The target was the ArnR1-like winged helix-turn-helix domain-containing protein from Candidatus Bathyarchaeota archaeon.

Target sequence: MRRGPKKGSKFCDLMETLKFLNMFRKKASNVYQLYHSSLHFDSKKIYRYLRYCLKAELLEIDHIEENKFLPAKYYRLTKKGQDLIALFNAANKKTLAPKQ

Starting nanobody sequence: EVQLVESGGGLVQAGGSLRLFCAASGFTVRYHRMAWLRQAPGKRREWVADISFKGRISYADSVKDRFTISRDNAKNTVSLQMNSLKPEDTAIYFCARARPSNSYYDDYSDENYAYWGQGTQVTVSS

A model of the two together, with the target as the first chain:
């Protein structure tokens, strides 16, 4: 039985997008760093989410690190990407709302 | 070695214009996020404008519509065109390169910038 190439659980897709975006919260990251991170995405999934997040303007290229062998692109959250994560964090803070 | 040298500052009458330049060496400006910050007498250094890798530009509310940041990839420079200058714009202006590991969210302080020029003085008289 063949499953179609386009299939999605909206819940899983949103949670995986948030998990992917959270890798960029503290620093700009490149594909190699994501590959060897606690994200546990294989290369196909990393490129799929990277392509999606760039097209959706949730991520952007932060800089290119020059070296003599191969330049490396580093990506970071845009304001839109940061706002999306903030919405998730706000939902969590409703259960832990600080005084004042 | 990474170096940034600002120039183009000076004394100008209120309502006038001034163009600042930032010459970079030791790295390719096109490959990094670059910014202008300023420090007025008795105040902390504040972010003024930045330009991203892609060319996305942001301005502080206080300078929006009066200042224009740009870069010249051929000359490896960043510029700040300042129009309709006010006495409140009097400050030392710094060119800076953003830290490569910085995330976007609430770190728009000067802590987000790793390399700085020596600054150029802009004085706006009434």

All structures and binding outcomes described here were predicted by computer, not measured.

The first trial changed the binder's histidine 32 to serine in CDR1. The starting design had no reliable placement on the target, so the histidine had no assignable partners. The modelled interface was plausibly less stable after the mutation. The variant could not be placed either, leaving the decline unexplained, and the starting design remained the template, the best design so far on which each trial was built.

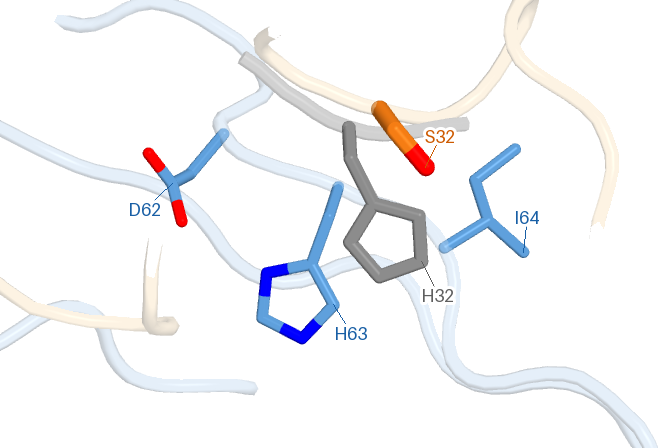
Histidine 32 to serine, with the old side chain in gray, the new one in orange and target Asp62, His63 and Ile64 in blue. Throughout, dashed lines are the polar contacts of just the one model drawn; only those that persist from model to model count as bonds in the text.

The second trial paired arginine 33 to glycine in CDR1 with tyrosine 105 to phenylalanine in CDR3, again without known contacts. Together they were predicted to weaken affinity and were dropped. The binding mode stayed uncertain, and neither mutation could be blamed individually.

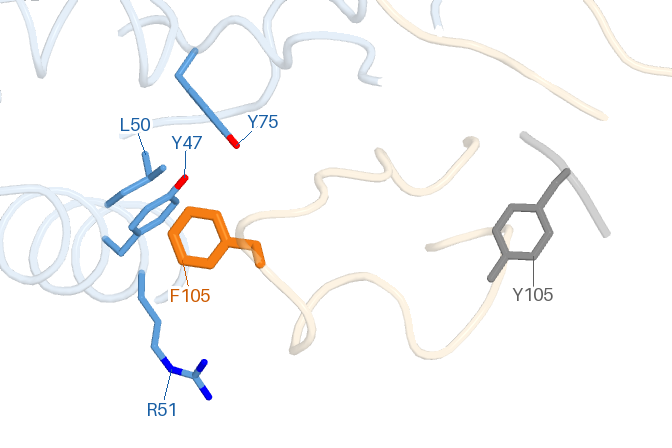
Tyrosine 105 to phenylalanine near target Tyr47, Leu50, Arg51 and Tyr75, with the old binder overlaid on the new pose.

The third trial changed proline 100 to asparagine, at a CDR3 position whose partners were also unknown. In silico, affinity declined relative to the template. No dependable contacts emerged, although removing proline's ring may have loosened the loop.

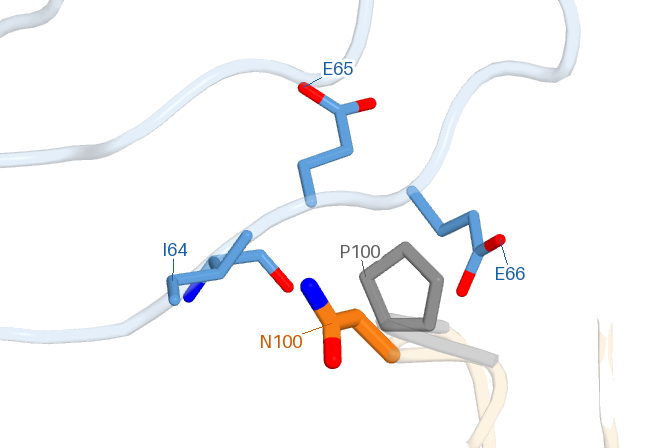
Proline 100 to asparagine near target Ile64, Glu65 and Glu66, with the old binder overlaid on the new pose.

The fourth trial took the same proline 100 to leucine. The computed interface was plausibly less stable, and its geometry remained unsettled. Since a polar and a hydrophobic replacement had both lost ground, proline's backbone constraint seemed more relevant than polarity.

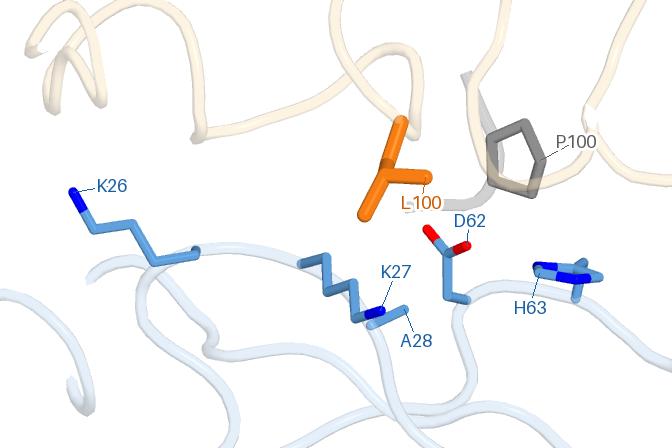
Proline 100 to leucine near target Lys26, Lys27, Ala28, Asp62 and His63.

The fifth trial combined lysine 54 to serine in CDR2 with tyrosine 108 to lysine in CDR3, neither position having defined partners. The pair improved predicted affinity and became the template. The binder now settled against a target strand that included Asp62, and against nearby Arg76. Neither new residue touched the target consistently, so the benefit was probably indirect and could not be assigned to one mutation.

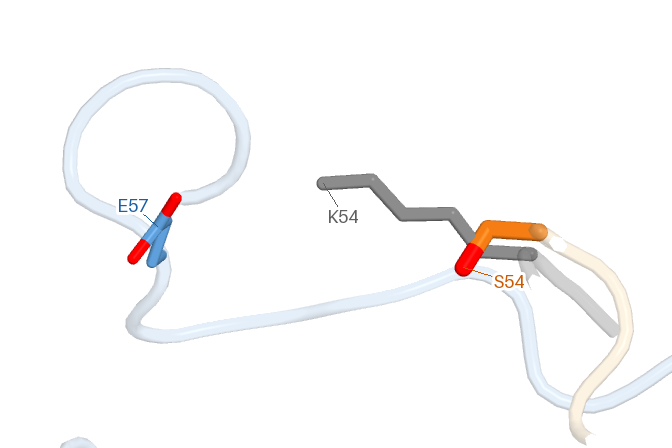
Lysine 54 to serine, shown with target Glu57.

The sixth trial changed arginine 33 to isoleucine. In the new template, the arginine formed a salt bridge with target Asp62 and lay against both that residue and the like-charged Arg76. Computed affinity fell far below the template's, and the binder lost its defined placement. Isoleucine could not pair with a carboxylate, which likely deprived the interface of an anchor.

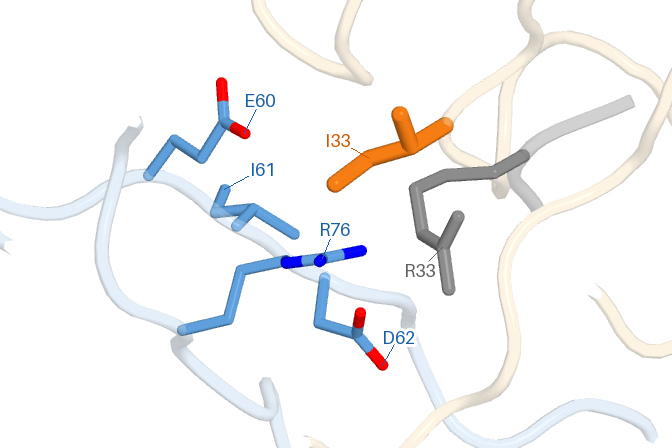
Arginine 33 to isoleucine near target Glu60, Ile61, Asp62 and Arg76.

The seventh trial changed proline 100 to histidine, where the proline now rested against target His63. The modelled interface was plausibly much less stable, with no trustworthy arrangement remaining. The compact proline ring may have served both to shape CDR3 and to fit against the target.

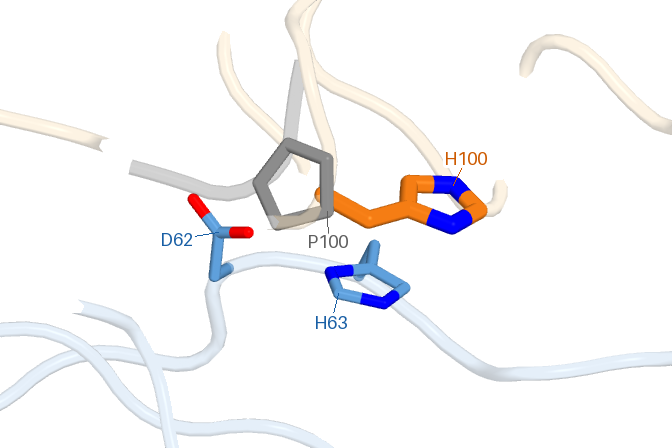
Proline 100 to histidine beside target Asp62 and His63.

The eighth trial changed aspartate 107 to tryptophan in CDR3. The aspartate formed a salt bridge with target Arg76. The mutation was predicted to weaken affinity greatly, and the variant found no settled position. Loss of the charge pair, the bulk of the indole ring, or both could have been responsible.

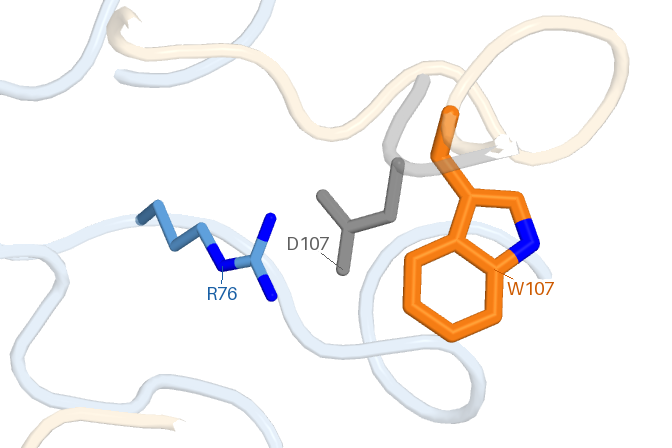
Aspartate 107 to tryptophan beside target Arg76, with the variant overlaid on the earlier pose.

The ninth trial changed arginine 33 to threonine, replacing the salt-bridge partner of target Asp62. In silico, affinity declined steeply relative to the template, and the contacts could no longer be resolved. Threonine is polar but short and neutral, so polarity alone apparently could not replace arginine's reach and charge.

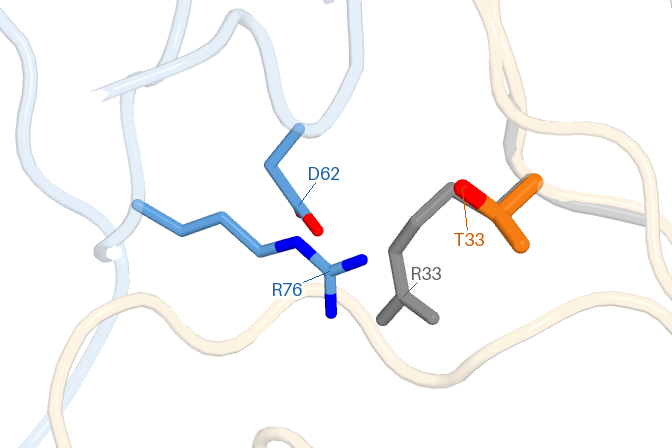
Arginine 33 to threonine near target Asp62 and Arg76, with the variant overlaid on the earlier pose.

The tenth trial combined threonine 28 to arginine in CDR1 with phenylalanine 53 to tryptophan in CDR2. The threonine hydrogen-bonded to target Glu66, while the phenylalanine lay against target Ile61 and Ile64. The predicted interface was plausibly far less stable and had no reliable geometry. Arginine may have disrupted a short hydrogen bond, or tryptophan may have crowded the isoleucines, but the trial could not separate these effects.

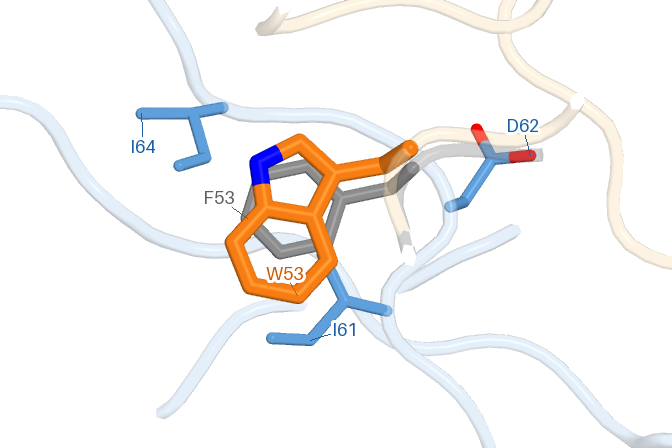
Phenylalanine 53 to tryptophan near target Ile61, Asp62 and Ile64.

The eleventh trial changed arginine 33 to aspartate, reversing the charge beside target Asp62 and Arg76. Predicted affinity weakened sharply, and the binder's placement became uncertain. An acid might in principle have attracted Arg76, but losing the bridge to Asp62, and possibly repelling it, seemed to matter more.

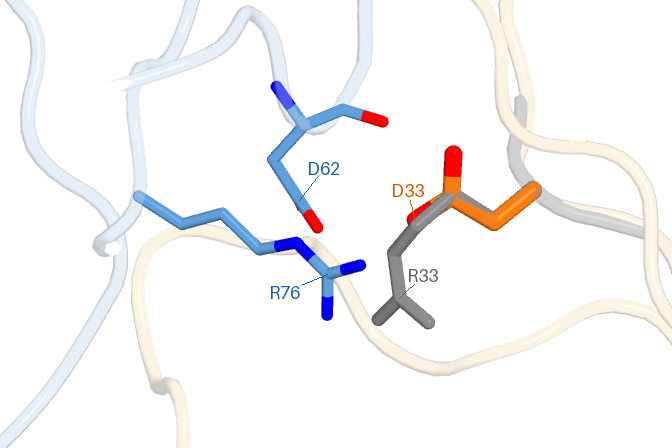
Arginine 33 to aspartate near target Asp62 and Arg76, with the variant overlaid on the earlier pose.

The twelfth trial changed asparagine 102 to glycine in CDR3. The asparagine touched target Arg25, Lys26 and Lys27 and hydrogen-bonded to the Arg25 backbone. Computed affinity improved, and this variant became the template. Gly102 made a backbone-to-backbone hydrogen bond with target Leu77, while binder Ser101 lost one with target Ala28. Glycine allows backbone angles that other residues disfavor, which may have let the loop sit with less strain.

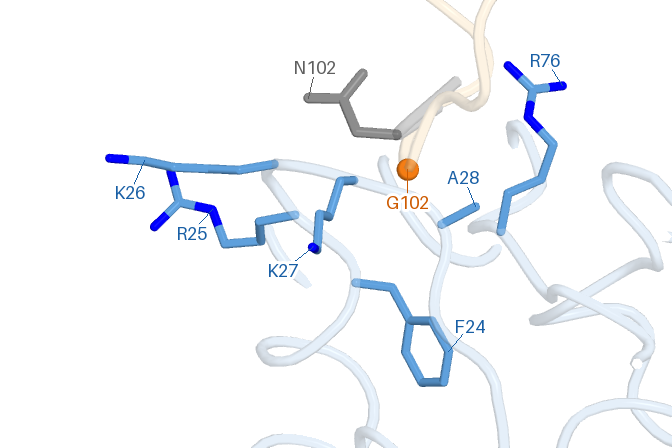
Asparagine 102 to glycine near target Phe24 through Ala28 and Arg76.

The thirteenth trial changed proline 100 to tyrosine at the contact with target His63. The modelled interface was plausibly less stable. Tyrosine still touched His63, but the binder shifted, with its Tyr104 reaching target Lys27 and its Tyr105 reaching Phe24 and Lys26. Binder His32, Arg33 and Gly102 lost contacts with target His63, Arg76 and Leu77, respectively. As with the other replacements, proline's control of loop shape seemed hard to reproduce.

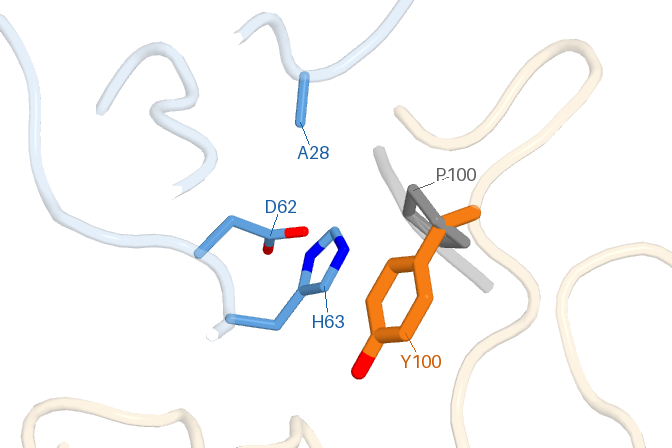
Proline 100 to tyrosine near target Ala28, Asp62 and His63.

The fourteenth trial changed phenylalanine 53 to valine, at the hydrophobic contact with target Ile61 and Ile64. The mutation greatly improved predicted affinity and was carried into the template. Valine kept both isoleucine contacts. Binder Arg33 gained a hydrogen bond to the backbone of target Asp62, and the backbone of binder Ser101 bonded to target Ala28 and Asp62. In exchange, binder His32, Gly102 and Tyr104 lost contacts with target His63, Leu77 and Lys79, respectively. The smaller side chain probably covered the same patch while letting the polar groups around Asp62 seat better.

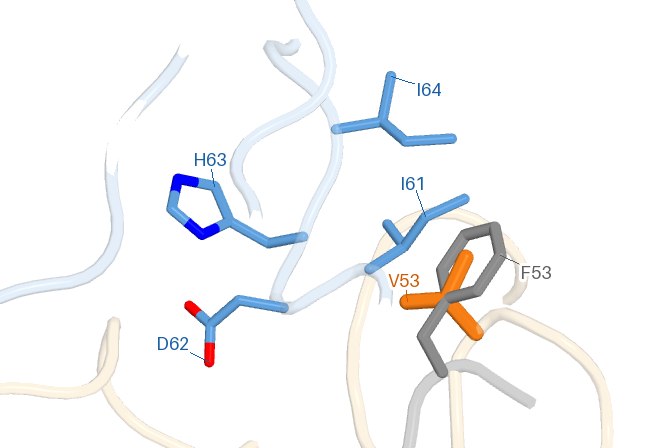
Phenylalanine 53 to valine beside target Ile61, Asp62, His63 and Ile64.

The fifteenth trial changed serine 101 to glutamate. Besides making those backbone bonds, the serine hydrogen-bonded to target Asp62 and Arg76 and nestled against the latter. In silico, affinity dropped far below the template's. Glutamate made no lasting target contact, and binder Arg33 and Ser103 lost hydrogen bonds to the backbones of target Asp62 and Lys26, respectively. A longer, negative side chain likely could not fit so close to Asp62 and disturbed its neighbors.

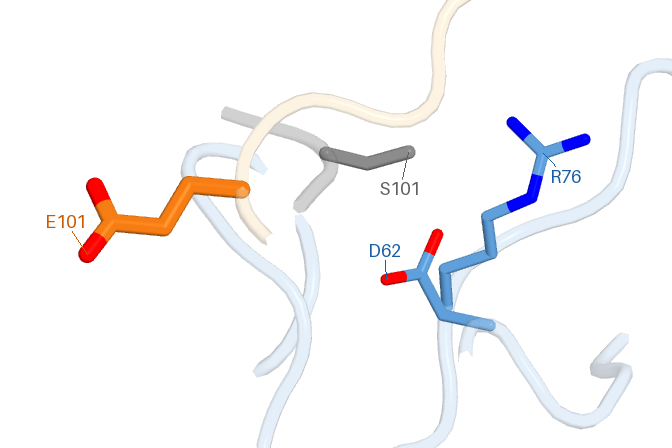
Serine 101 to glutamate near target Asp62 and Arg76.

The sixteenth trial combined tyrosine 105 to serine with aspartate 107 to tryptophan. The tyrosine lay against target Arg76 and hydrogen-bonded to Gln82 and the Leu77 backbone, while the aspartate paired with Arg76. The computed interface was plausibly less stable. Serine only grazed Arg76 and Gln82, and tryptophan leaned on Arg76 without a salt bridge. Binder Arg33 also left target Asp62 to pair with Glu60. The polar network seemed to have rearranged unfavorably, though each mutation's share was unclear.

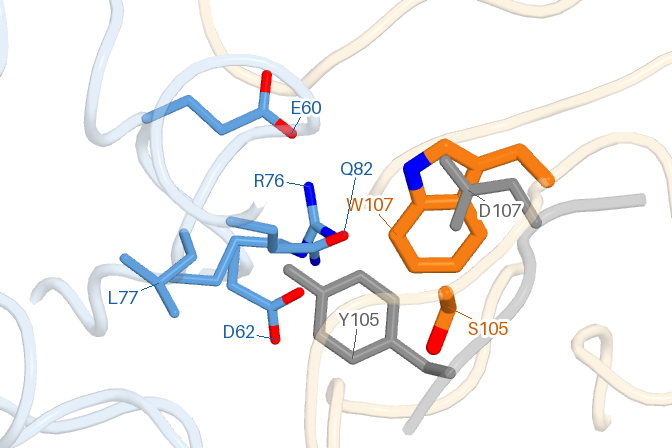
Tyrosine 105 to serine and aspartate 107 to tryptophan near target Glu60, Asp62, Arg76, Leu77 and Gln82.

The seventeenth trial changed tyrosine 104 to arginine, at a CDR3 position with no persistent target contact in the template. Predicted affinity was left about as it was, and the mutation was not kept. Arginine found no steady partner either, which probably explained why such different chemistry was tolerated.

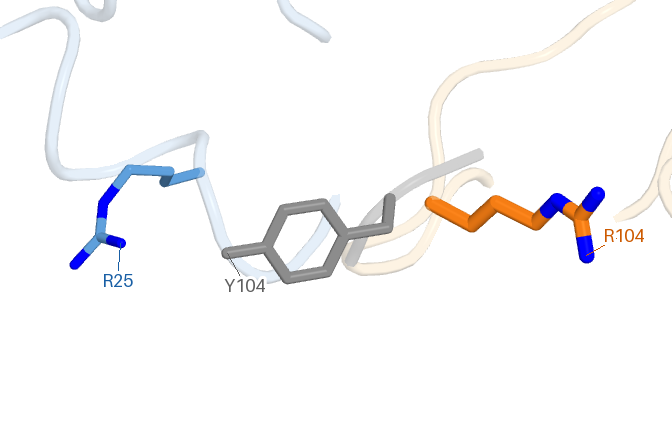
Tyrosine 104 to arginine, shown with target Arg25.

The eighteenth trial changed tyrosine 105 to phenylalanine alone, at the residue that touched target Arg76 and bonded to Leu77 and Gln82. Computed affinity was on par with the template, which kept its tyrosine. Phenylalanine lay against Arg76 and Gln82 without either hydrogen bond, suggesting that the ring contributed more than the hydroxyl.

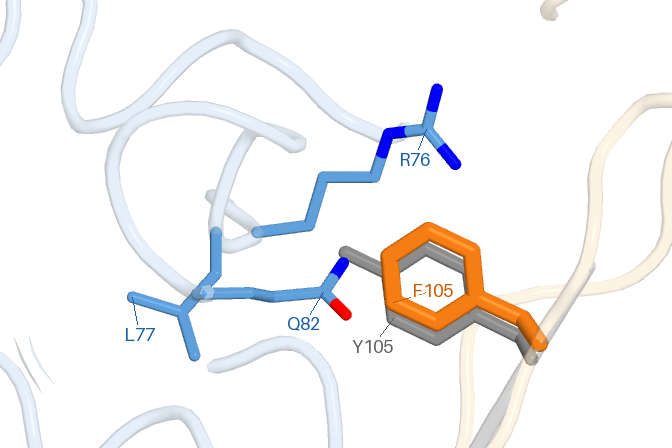
Tyrosine 105 to phenylalanine beside target Arg76, Leu77 and Gln82.

The nineteenth trial changed arginine 33 to histidine. The arginine held target Asp62 through both side chain and backbone and also touched Arg76. The modelled interface was plausibly less stable. Histidine touched and hydrogen-bonded to Arg76 but no longer engaged Asp62. Binder Gly102 regained its bond with target Leu77, while Ser101 lost bonds to target Ala28, Asp62 and Arg76. Shorter and mostly neutral, histidine apparently could not support the same network.

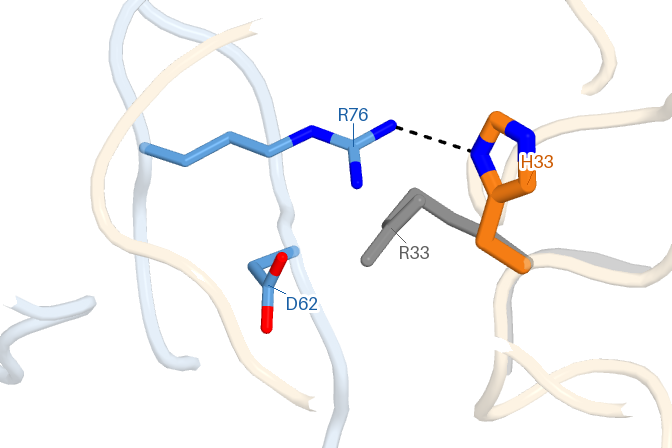
Arginine 33 to histidine beside target Asp62 and Arg76.

The best design overall came from the fourteenth trial. It carried lysine 54 to serine, tyrosine 108 to lysine, asparagine 102 to glycine and phenylalanine 53 to valine. Its interface was confidently modelled, and its predicted binding was far better than that of the starting design.

Final nanobody sequence: EVQLVESGGGLVQAGGSLRLFCAASGFTVRYHRMAWLRQAPGKRREWVADISVSGRISYADSVKDRFTISRDNAKNTVSLQMNSLKPEDTAIYFCARARPSGSYYDDKSDENYAYWGQGTQVTVSS

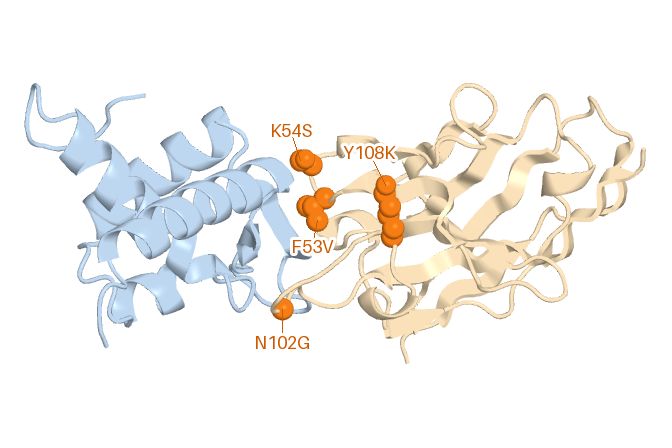
The final complex, with the target in pale blue, the binder in pale orange and side chains that differ from the start as orange spheres.

The predictions favored a binder organized around the target's oppositely charged Asp62 and Arg76. On the binder, this meant a long, positive arginine at 33 to pair with Asp62, a small serine at 101 to hydrogen-bond to both, and a negative aspartate at 107 to pair with Arg76. An aromatic ring at 105 also lay against Arg76, with tyrosine and phenylalanine serving about equally.

Around that center, the predictions favored a compact hydrophobic valine at 53 against target Ile61 and Ile64, proline at 100 against His63, and glycine at 102. Binder Thr28 and Tyr31 engaged the target's Ile64 to Glu66 stretch, Arg56 paired with target Glu60, and Ser103 bonded to the backbone of target Lys26, although none of these was tested alone. Binder Ser54 and Lys108 helped as a pair without steady contacts, and position 104 tolerated arginine. The changes to avoid, by these predictions, were replacing Arg33 or Pro100, putting a long acidic side chain at 101, and trading the charge at 107 for aromatic bulk, while a large ring at 53 offered less than a small branched side chain.